Mutating a minibinder against a STAS domain-containing protein

The target was a STAS domain-containing protein from Sphingomonadaceae.

Target sequence: MPIRLFKRKAVLSGEVDVETAETLHAWLIEAPGRTIDLGGCTHIHPACVQVVLASGAPVLALPADADLHGWLAPLFSPD

Starting minibinder sequence: MSREEVRRLYLEFLARLIEENGGFSGVDFDAIDEFIEGMSREELRELAELMRRNAELLERSAGGNEEMRRHIRGMRRVVEFMERKLA

Modelled complex:
Amino acid sequence: MPIRLFKRKAVLSGEVDVETAETLHAWLIEAPGRTIDLGGCTHIHPACVQVVLASGAPVLALPADADLHGWLAPLFSPD
Amino acid sequence: MSREEVRRLYLEFLARLIEENGGFSGVDFDAIDEFIEGMSREELRELAELMRRNAELLERSAGGNEEMRRHIRGMRRVVEFMERKLA
């Protein structure tokens, strides 16, 4: 499964596609205070990146892949 | 409007786009027009401003990621459409 949902954390892994973005979106709007872990991702569809960015949810981890990390880090660094 | 309110509006808009088009890749402007028709001008302005800022951020970080660049191009078209409605 490219996504595992815990009470207050979503863990994404592998290839995260548009259907996964729909799942994450629905989960994020159910309740506030939720967080996201992208550490296991090898690919992330742009729609999913947009859902995470728009939600304002904290991102606990970024992918280990250097290319993914490089372009995701500026989006989700602490402000 | 608060930042949280604008974010929720954006998430609702994204849900519509993802369901219909898989995001910004194949934008159906009739569907977008229907969605924004229900917004106040303040809501539309706030959403367009947030989306423009996010598009600029994504563009700076995307580098050579062609999938993301195509997504950003669609996003900019939607922002321009919304801004024309505000004019």
């Amino acid at each position: 499964m490219p996504i595992r949902l815990f009470k207050r954390k979503a863990v994404l892994s592998g290839e995260v596609d548009v259907e996964t973005a729909e799942t994450l979106h629905a989960w994020l709007i159910e309740a506030p205070g939720r967080t996201i872990d992208l550490g296991g991702c090898t690919h992330i569809h742009p729609a999913c990146v947009q859902v995470v960015l728009a939600s304002g949810a904290p991102v606990l981890a970024l992918p280990a892949d250097a290319d993914l990390h490089g372009w995701l880090a500026p989006l989700f660094s602490p402000d | 409007m608060s930042r949280e309110e604008v974010r929720r509006l954006y998430l609702e808009f994204l849900a519509r786009l993802i369901e219909e088009n898989g995001g910004f890749s194949g934008v159906d402007f009739d569907a977008i027009d229907e969605f924004i028709e229900g917004m106040s001008r303040e809501e539309l302005r706030e959403l367009a401003e947030l989306m423009r800022r996010n598009a600029e951020l994504l563009e700076r970080s995307a580098g050579g990621n062609e999938e993301m660049r195509r997504h950003i191009r669609g996003m900019r078209r939607v922002v321009e459409f919304m801004e024309r409605k505000l004019a």

Every structure and every effect on binding described here was predicted by computer, not measured.

Round 1 changed the binder's serine 61 to tryptophan, a mutation predicted to be deleterious. Ser61, in helix 3, had rested against the target's Pro74 and Leu75, but with tryptophan the binder could not be placed reliably. The large indole ring probably lacked room there.

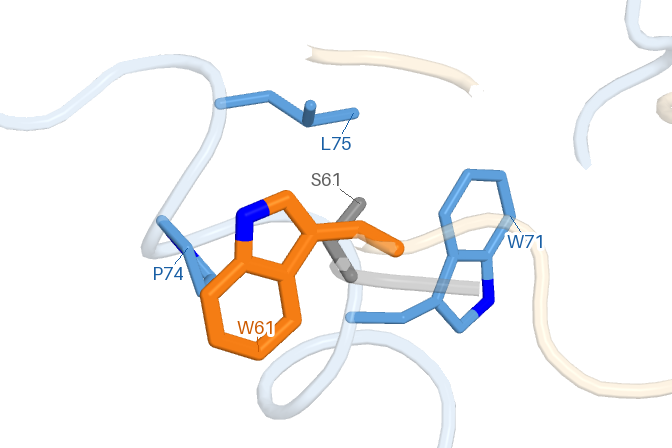
Serine 61 to tryptophan near target Trp71, Pro74 and Leu75, with the old side chain gray, the new one orange and target residues blue. In every panel, a dashed line is a polar contact in that particular model; some don't hold up in repeat predictions, and the text doesn't count them.

In round 2, leucine 57 to lysine was predicted to be neutral. Leu57, also in helix 3, had packed against target Leu75, which lysine only grazed. Binder Leu11 also lost target Val51, and binder His71 lost its hydrogen bond to target Gln50. The contact made by Leu57 seemed dispensable, but the parent sequence was kept.

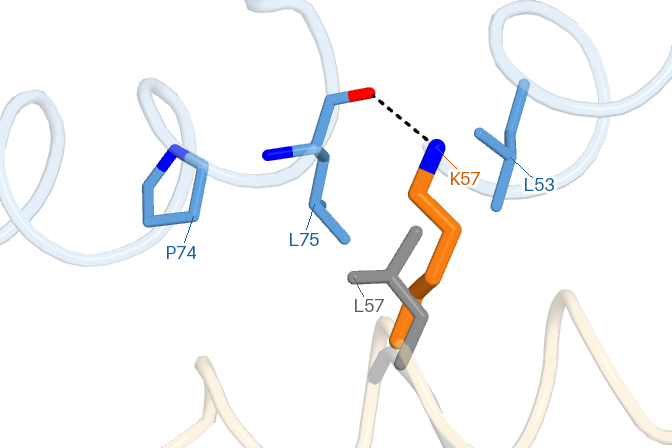
Leucine 57 to lysine, with target Leu53, Pro74 and Leu75.

Round 3 combined tyrosine 10 to methionine with serine 61 to alanine, and affinity was expected to stay about the same. In helix 1, methionine retained the tyrosine's contact with target Ala54 but not its hydrogen bond to Gln50. Alanine kept target Leu75 and gave up Pro74. Both losses appeared tolerable together, though neither mutation was adopted.

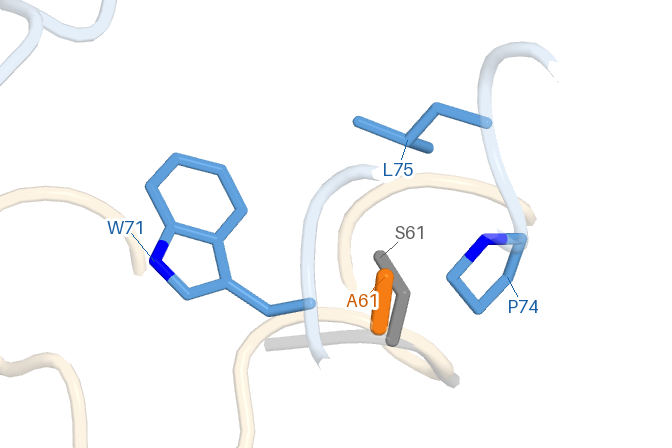
Serine 61 to alanine, with target Trp71, Pro74 and Leu75.

Glycine 22 to aspartate, in round 4, was predicted to be neutral. This binder loop position brushed the target's Val18 and His45 with either residue, and Ala47 only with glycine. It was probably too peripheral for the added charge to matter.

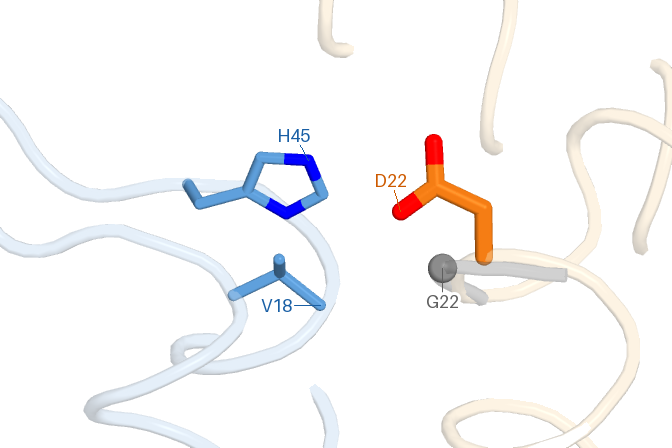
Glycine 22 to aspartate, with target Val18 and His45.

Round 5 paired tyrosine 10 to threonine with leucine 58 to glutamine, which was expected to reduce affinity greatly. No dependable binding arrangement emerged. Threonine shortened the side chain that had reached target Gln50 and Ala54, while glutamine put a polar amide where helix 3 had met the target's hydrophobic Leu53 and Leu75. Either could have been responsible.

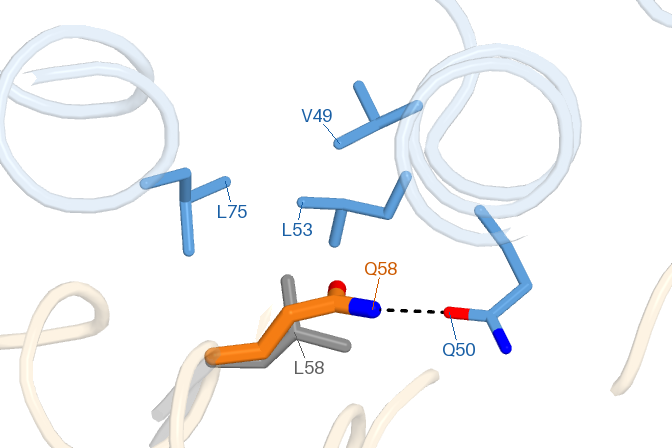
Leucine 58 to glutamine, with target Val49, Gln50, Leu53 and Leu75.

For round 6, tyrosine 10 to isoleucine together with isoleucine 18 to methionine was predicted to be deleterious. Binder Ile18, in helix 1, had lain against target Glu22 and Ala47, and Tyr10 against Gln50 and Ala54. The mutant's placement was uncertain, so its contacts could not show which change mattered.

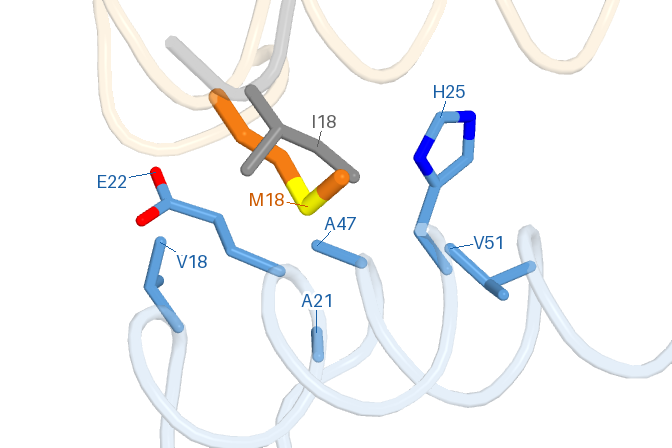
Isoleucine 18 to methionine, with target Val18, Ala21, Glu22, His25, Ala47 and Val51.

Round 7 changed histidine 71 to glutamate and was predicted to be beneficial. Like the histidine, this helix 4 glutamate packed against target Pro46 and Gln50 and hydrogen-bonded to Gln50. Binder Asn65 gained a contact with the target's Trp71, while binder Arg7 lost Gly56 and Tyr10 lost its bond to Gln50. A carboxylate is a strong hydrogen-bond acceptor and may have suited the glutamine's amide better. This mutant became the parent sequence.

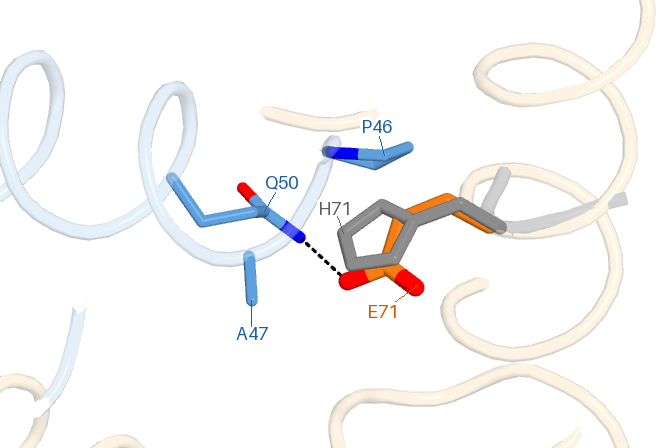
Histidine 71 to glutamate, with target Pro46, Ala47 and Gln50.

In round 8, isoleucine 18 to leucine was expected to reduce affinity. Leucine kept target Glu22 and Ala47 and added Ala21, and binder Tyr10 recovered its hydrogen bond to Gln50. However, binder Glu71 lost both its packing and its bond to that glutamine. Moving a branch in the side chain may have shifted the binder enough to disturb a more valuable contact.

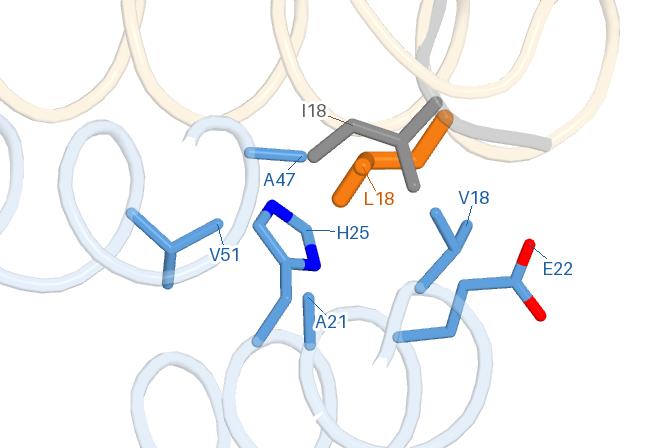
Isoleucine 18 to leucine, with target Val18, Ala21, Glu22, His25, Ala47 and Val51.

Phenylalanine 24 to tyrosine, in round 9, was predicted to be deleterious. From its binder loop, Phe24 had only skimmed target Gln50, whereas tyrosine pressed against it, and binder Arg7 regained Gly56. Yet Glu71 again lost its hydrogen bond to Gln50, suggesting that the added hydroxyl interfered with that pairing.

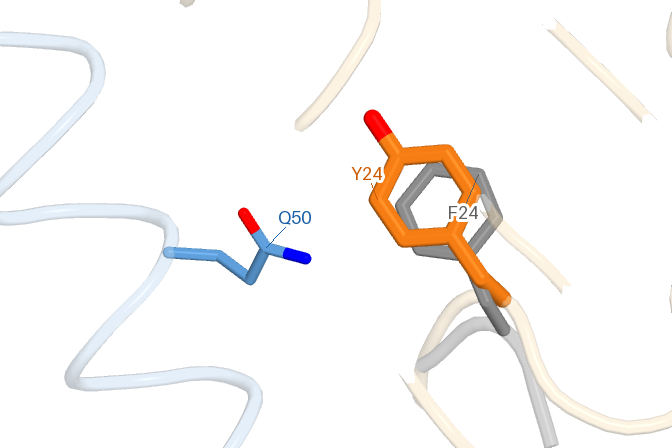
Phenylalanine 24 to tyrosine, with target Gln50.

Round 10 introduced glutamate 12 to proline and isoleucine 18 to lysine, a pair predicted to be strongly deleterious. Binder Glu12 had scarcely reached target His25, Ile18 had packed against Glu22 and Ala47, and the mutant had no trustworthy placement. Proline could have distorted helix 1, since it cannot donate a backbone hydrogen bond, and lysine brought a charge into a nonpolar contact. Their effects could not be separated.

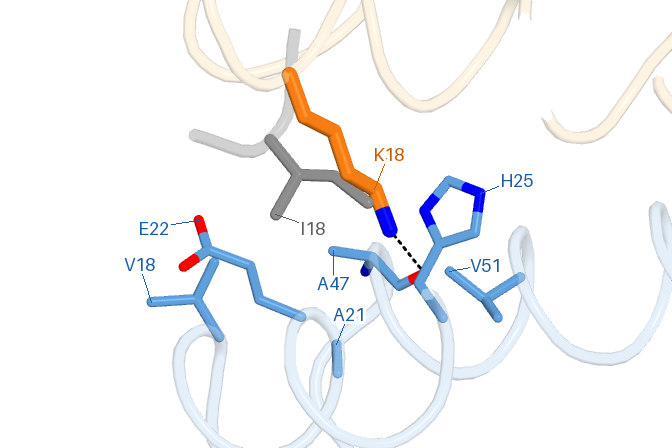
Isoleucine 18 to lysine, with target Val18, Ala21, Glu22, His25, Ala47 and Val51.

In round 11, tyrosine 10 to glutamine was expected to reduce affinity sharply. Glutamine still met target Ala54, and binder Phe24 gained packing on Gln50 while Glu71 lost it. These shifts hardly explained so large an effect. Since methionine had been tolerated here, and threonine and isoleucine had appeared only in poorer double mutants, the position may have needed a long, largely nonpolar side chain.

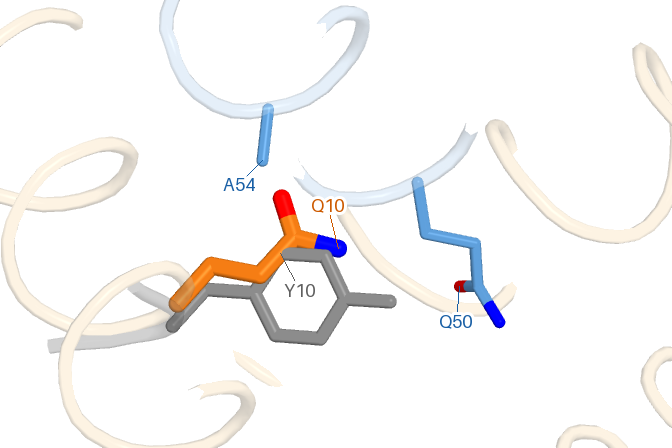
Tyrosine 10 to glutamine, with target Gln50 and Ala54.

Round 12 changed leucine 57 to glutamine, with a neutral predicted effect. Glutamine lay against target Leu75 as leucine had. Together with the earlier lysine, this suggested an exposed edge position that accepted polar side chains. The parent sequence stayed unchanged.

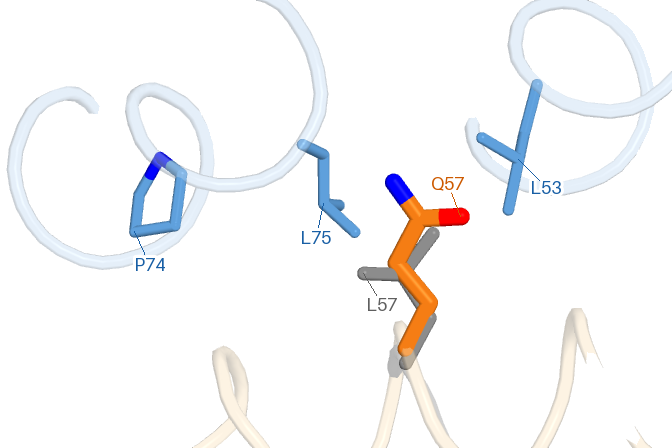
Leucine 57 to glutamine, with target Leu53, Pro74 and Leu75.

Glutamate 19 to arginine and serine 25 to alanine came together in round 13 and were expected to enhance affinity. Binder position 19, in helix 1, only grazed target Glu22 before and after, and loop position 25 had no lasting target contact either way. Elsewhere, binder Arg7 gained a hydrogen bond to the backbone of target Ser55, and Phe24 settled against Gln50. Reversing the charge near Glu22 may have relieved repulsion, but neither mutation could be credited alone. Both entered the parent sequence.

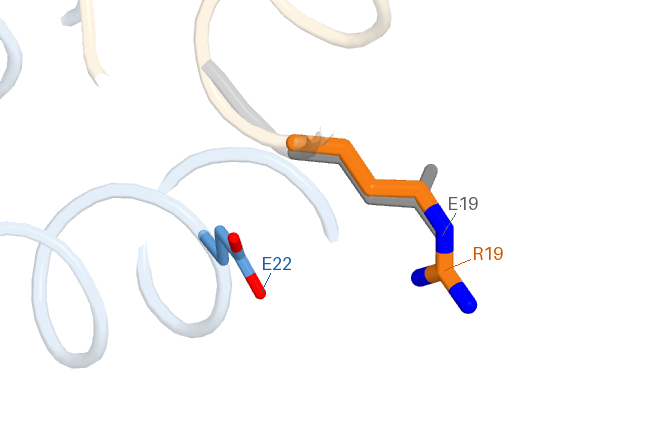
Glutamate 19 to arginine, with target Glu22.

In round 14, serine 61 to glycine was predicted to be deleterious. By now binder Ser61 hydrogen-bonded to the backbone of target Trp71, besides packing against Pro74 and Leu75. Glycine kept only a faint touch on Trp71, and binder Asn65 lost that tryptophan, although Tyr10 regained its bond to Gln50. Given the alanine and tryptophan results, the site seemed to want a small side chain, with glycine offering too little packing and perhaps loosening the helix.

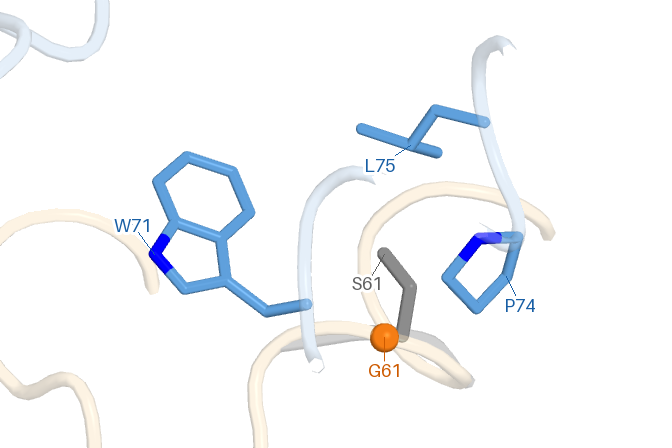
Serine 61 to glycine, with target Trp71, Pro74 and Leu75.

Round 15 changed isoleucine 18 to valine, which was expected to reduce affinity. Valine met the same target residues, Glu22 and Ala47, so the contacts gave no clear cause. Being one carbon smaller, it may have filled the space less well. Together with leucine's result, this pointed to a preference for isoleucine's particular size and shape.

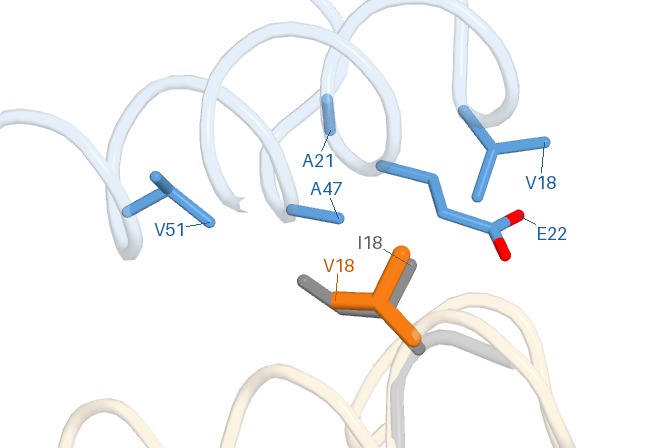
Isoleucine 18 to valine, with target Val18, Ala21, Glu22, Ala47 and Val51.

Alanine 15 to glycine, in round 16, was predicted to be beneficial. Binder Ala15 had packed against target His25, which glycine merely brushed, while neighboring Leu14 gained a contact with target Val51. Glycine usually destabilizes a helix, but removing the methyl group may have let helix 1 sit closer. The mutation was carried forward.

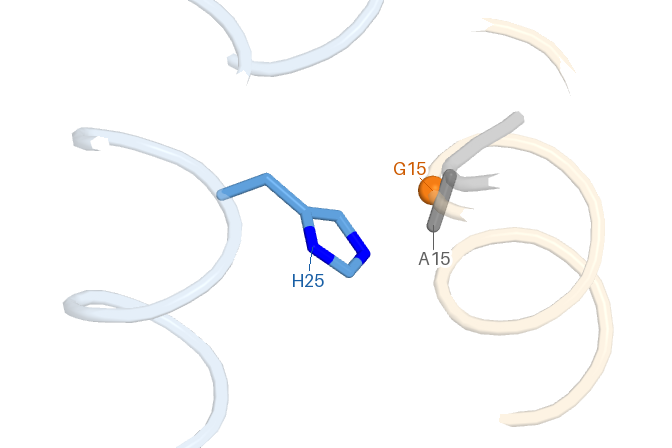
Alanine 15 to glycine, with target His25.

Round 17 combined leucine 58 to valine with glutamate 67 to tyrosine, and the predicted effect was deleterious. The shorter valine kept target Leu75 but lost Leu53. In helix 4, Glu67 had hydrogen-bonded to target His43 and packed against Pro46, whereas tyrosine only leaned on His43. Binder Ala62 gained a contact with Trp71, apparently too little to compensate. Either mutation, or both, could have accounted for the decline.

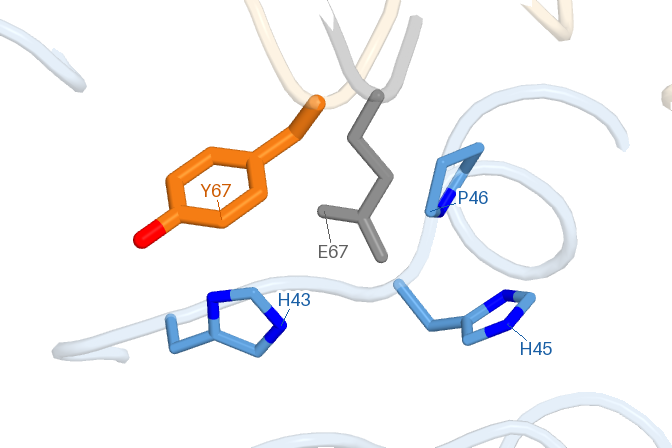
Glutamate 67 to tyrosine, with target His43, His45 and Pro46.

In round 18, leucine 11 to lysine was expected to enhance affinity. At this helix 1 position, lysine preserved the backbone hydrogen bond to target His25 and the packing against His25 and Ile29, but gave up Ala54 and Ser55. Binder Leu14 newly met His25. Lysine's carbon chain may have supplied the useful packing while its charge faced solvent, though the contacts did not fully explain the gain. The mutation was kept.

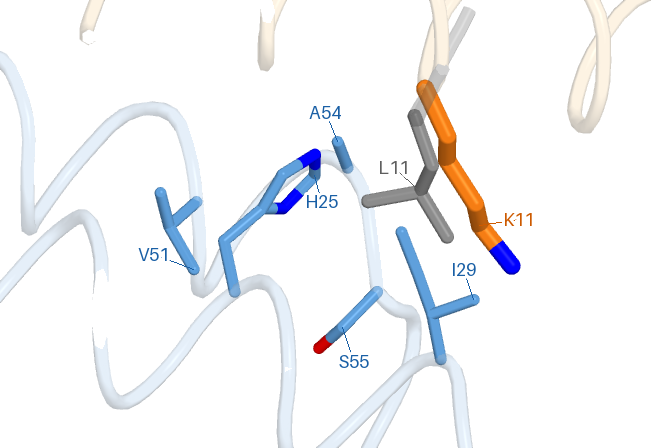
Leucine 11 to lysine, with target His25, Ile29, Val51, Ala54 and Ser55.

That mutant was the best design overall, with a confidently modelled interface and a predicted affinity far above that of the starting design. It carried leucine 11 to lysine, alanine 15 to glycine, glutamate 19 to arginine, serine 25 to alanine and histidine 71 to glutamate.

Final minibinder sequence: MSREEVRRLYKEFLGRLIRENGGFAGVDFDAIDEFIEGMSREELRELAELMRRNAELLERSAGGNEEMRREIRGMRRVVEFMERKLA

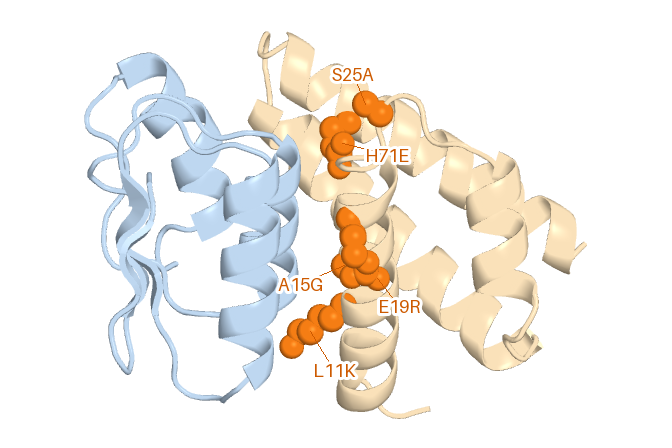
The whole final complex, with the target pale blue, the binder pale orange and side chains that differ from the start as orange spheres.

The predictions favored a binder that surrounded the target's Gln50 with Leu14, Phe24 and a hydrogen-bonding Glu71. Single mutations that disturbed the Glu71 contact fared worse. Along binder helix 1, they favored tyrosine or possibly methionine at 10 against target Ala54, lysine at 11 and glycine at 15 beside His25, and isoleucine at 18 against Glu22 and Ala47. Arginine at 19 and alanine at 25 were supported only as a pair.

Along binder helices 3 and 4, the favored design placed Asn54 and Leu58 against target Leu53, Leu58 and a small Ser61 against Leu75, Glu67 beside His43, and Met68 against Pro46, Val49 and Trp71, with loop residue Asn65 also on Trp71. Binder positions 14, 54, 65 and 68 were never varied, and 58 and 67 changed only in double mutants, so their needs were less certain. Positions 22 and 57 tolerated the polar replacements tried. The predictions argued against glutamine at 10, leucine or valine at 18, tyrosine at 24, and tryptophan or glycine at 61, with proline in helix 1 a further suspect.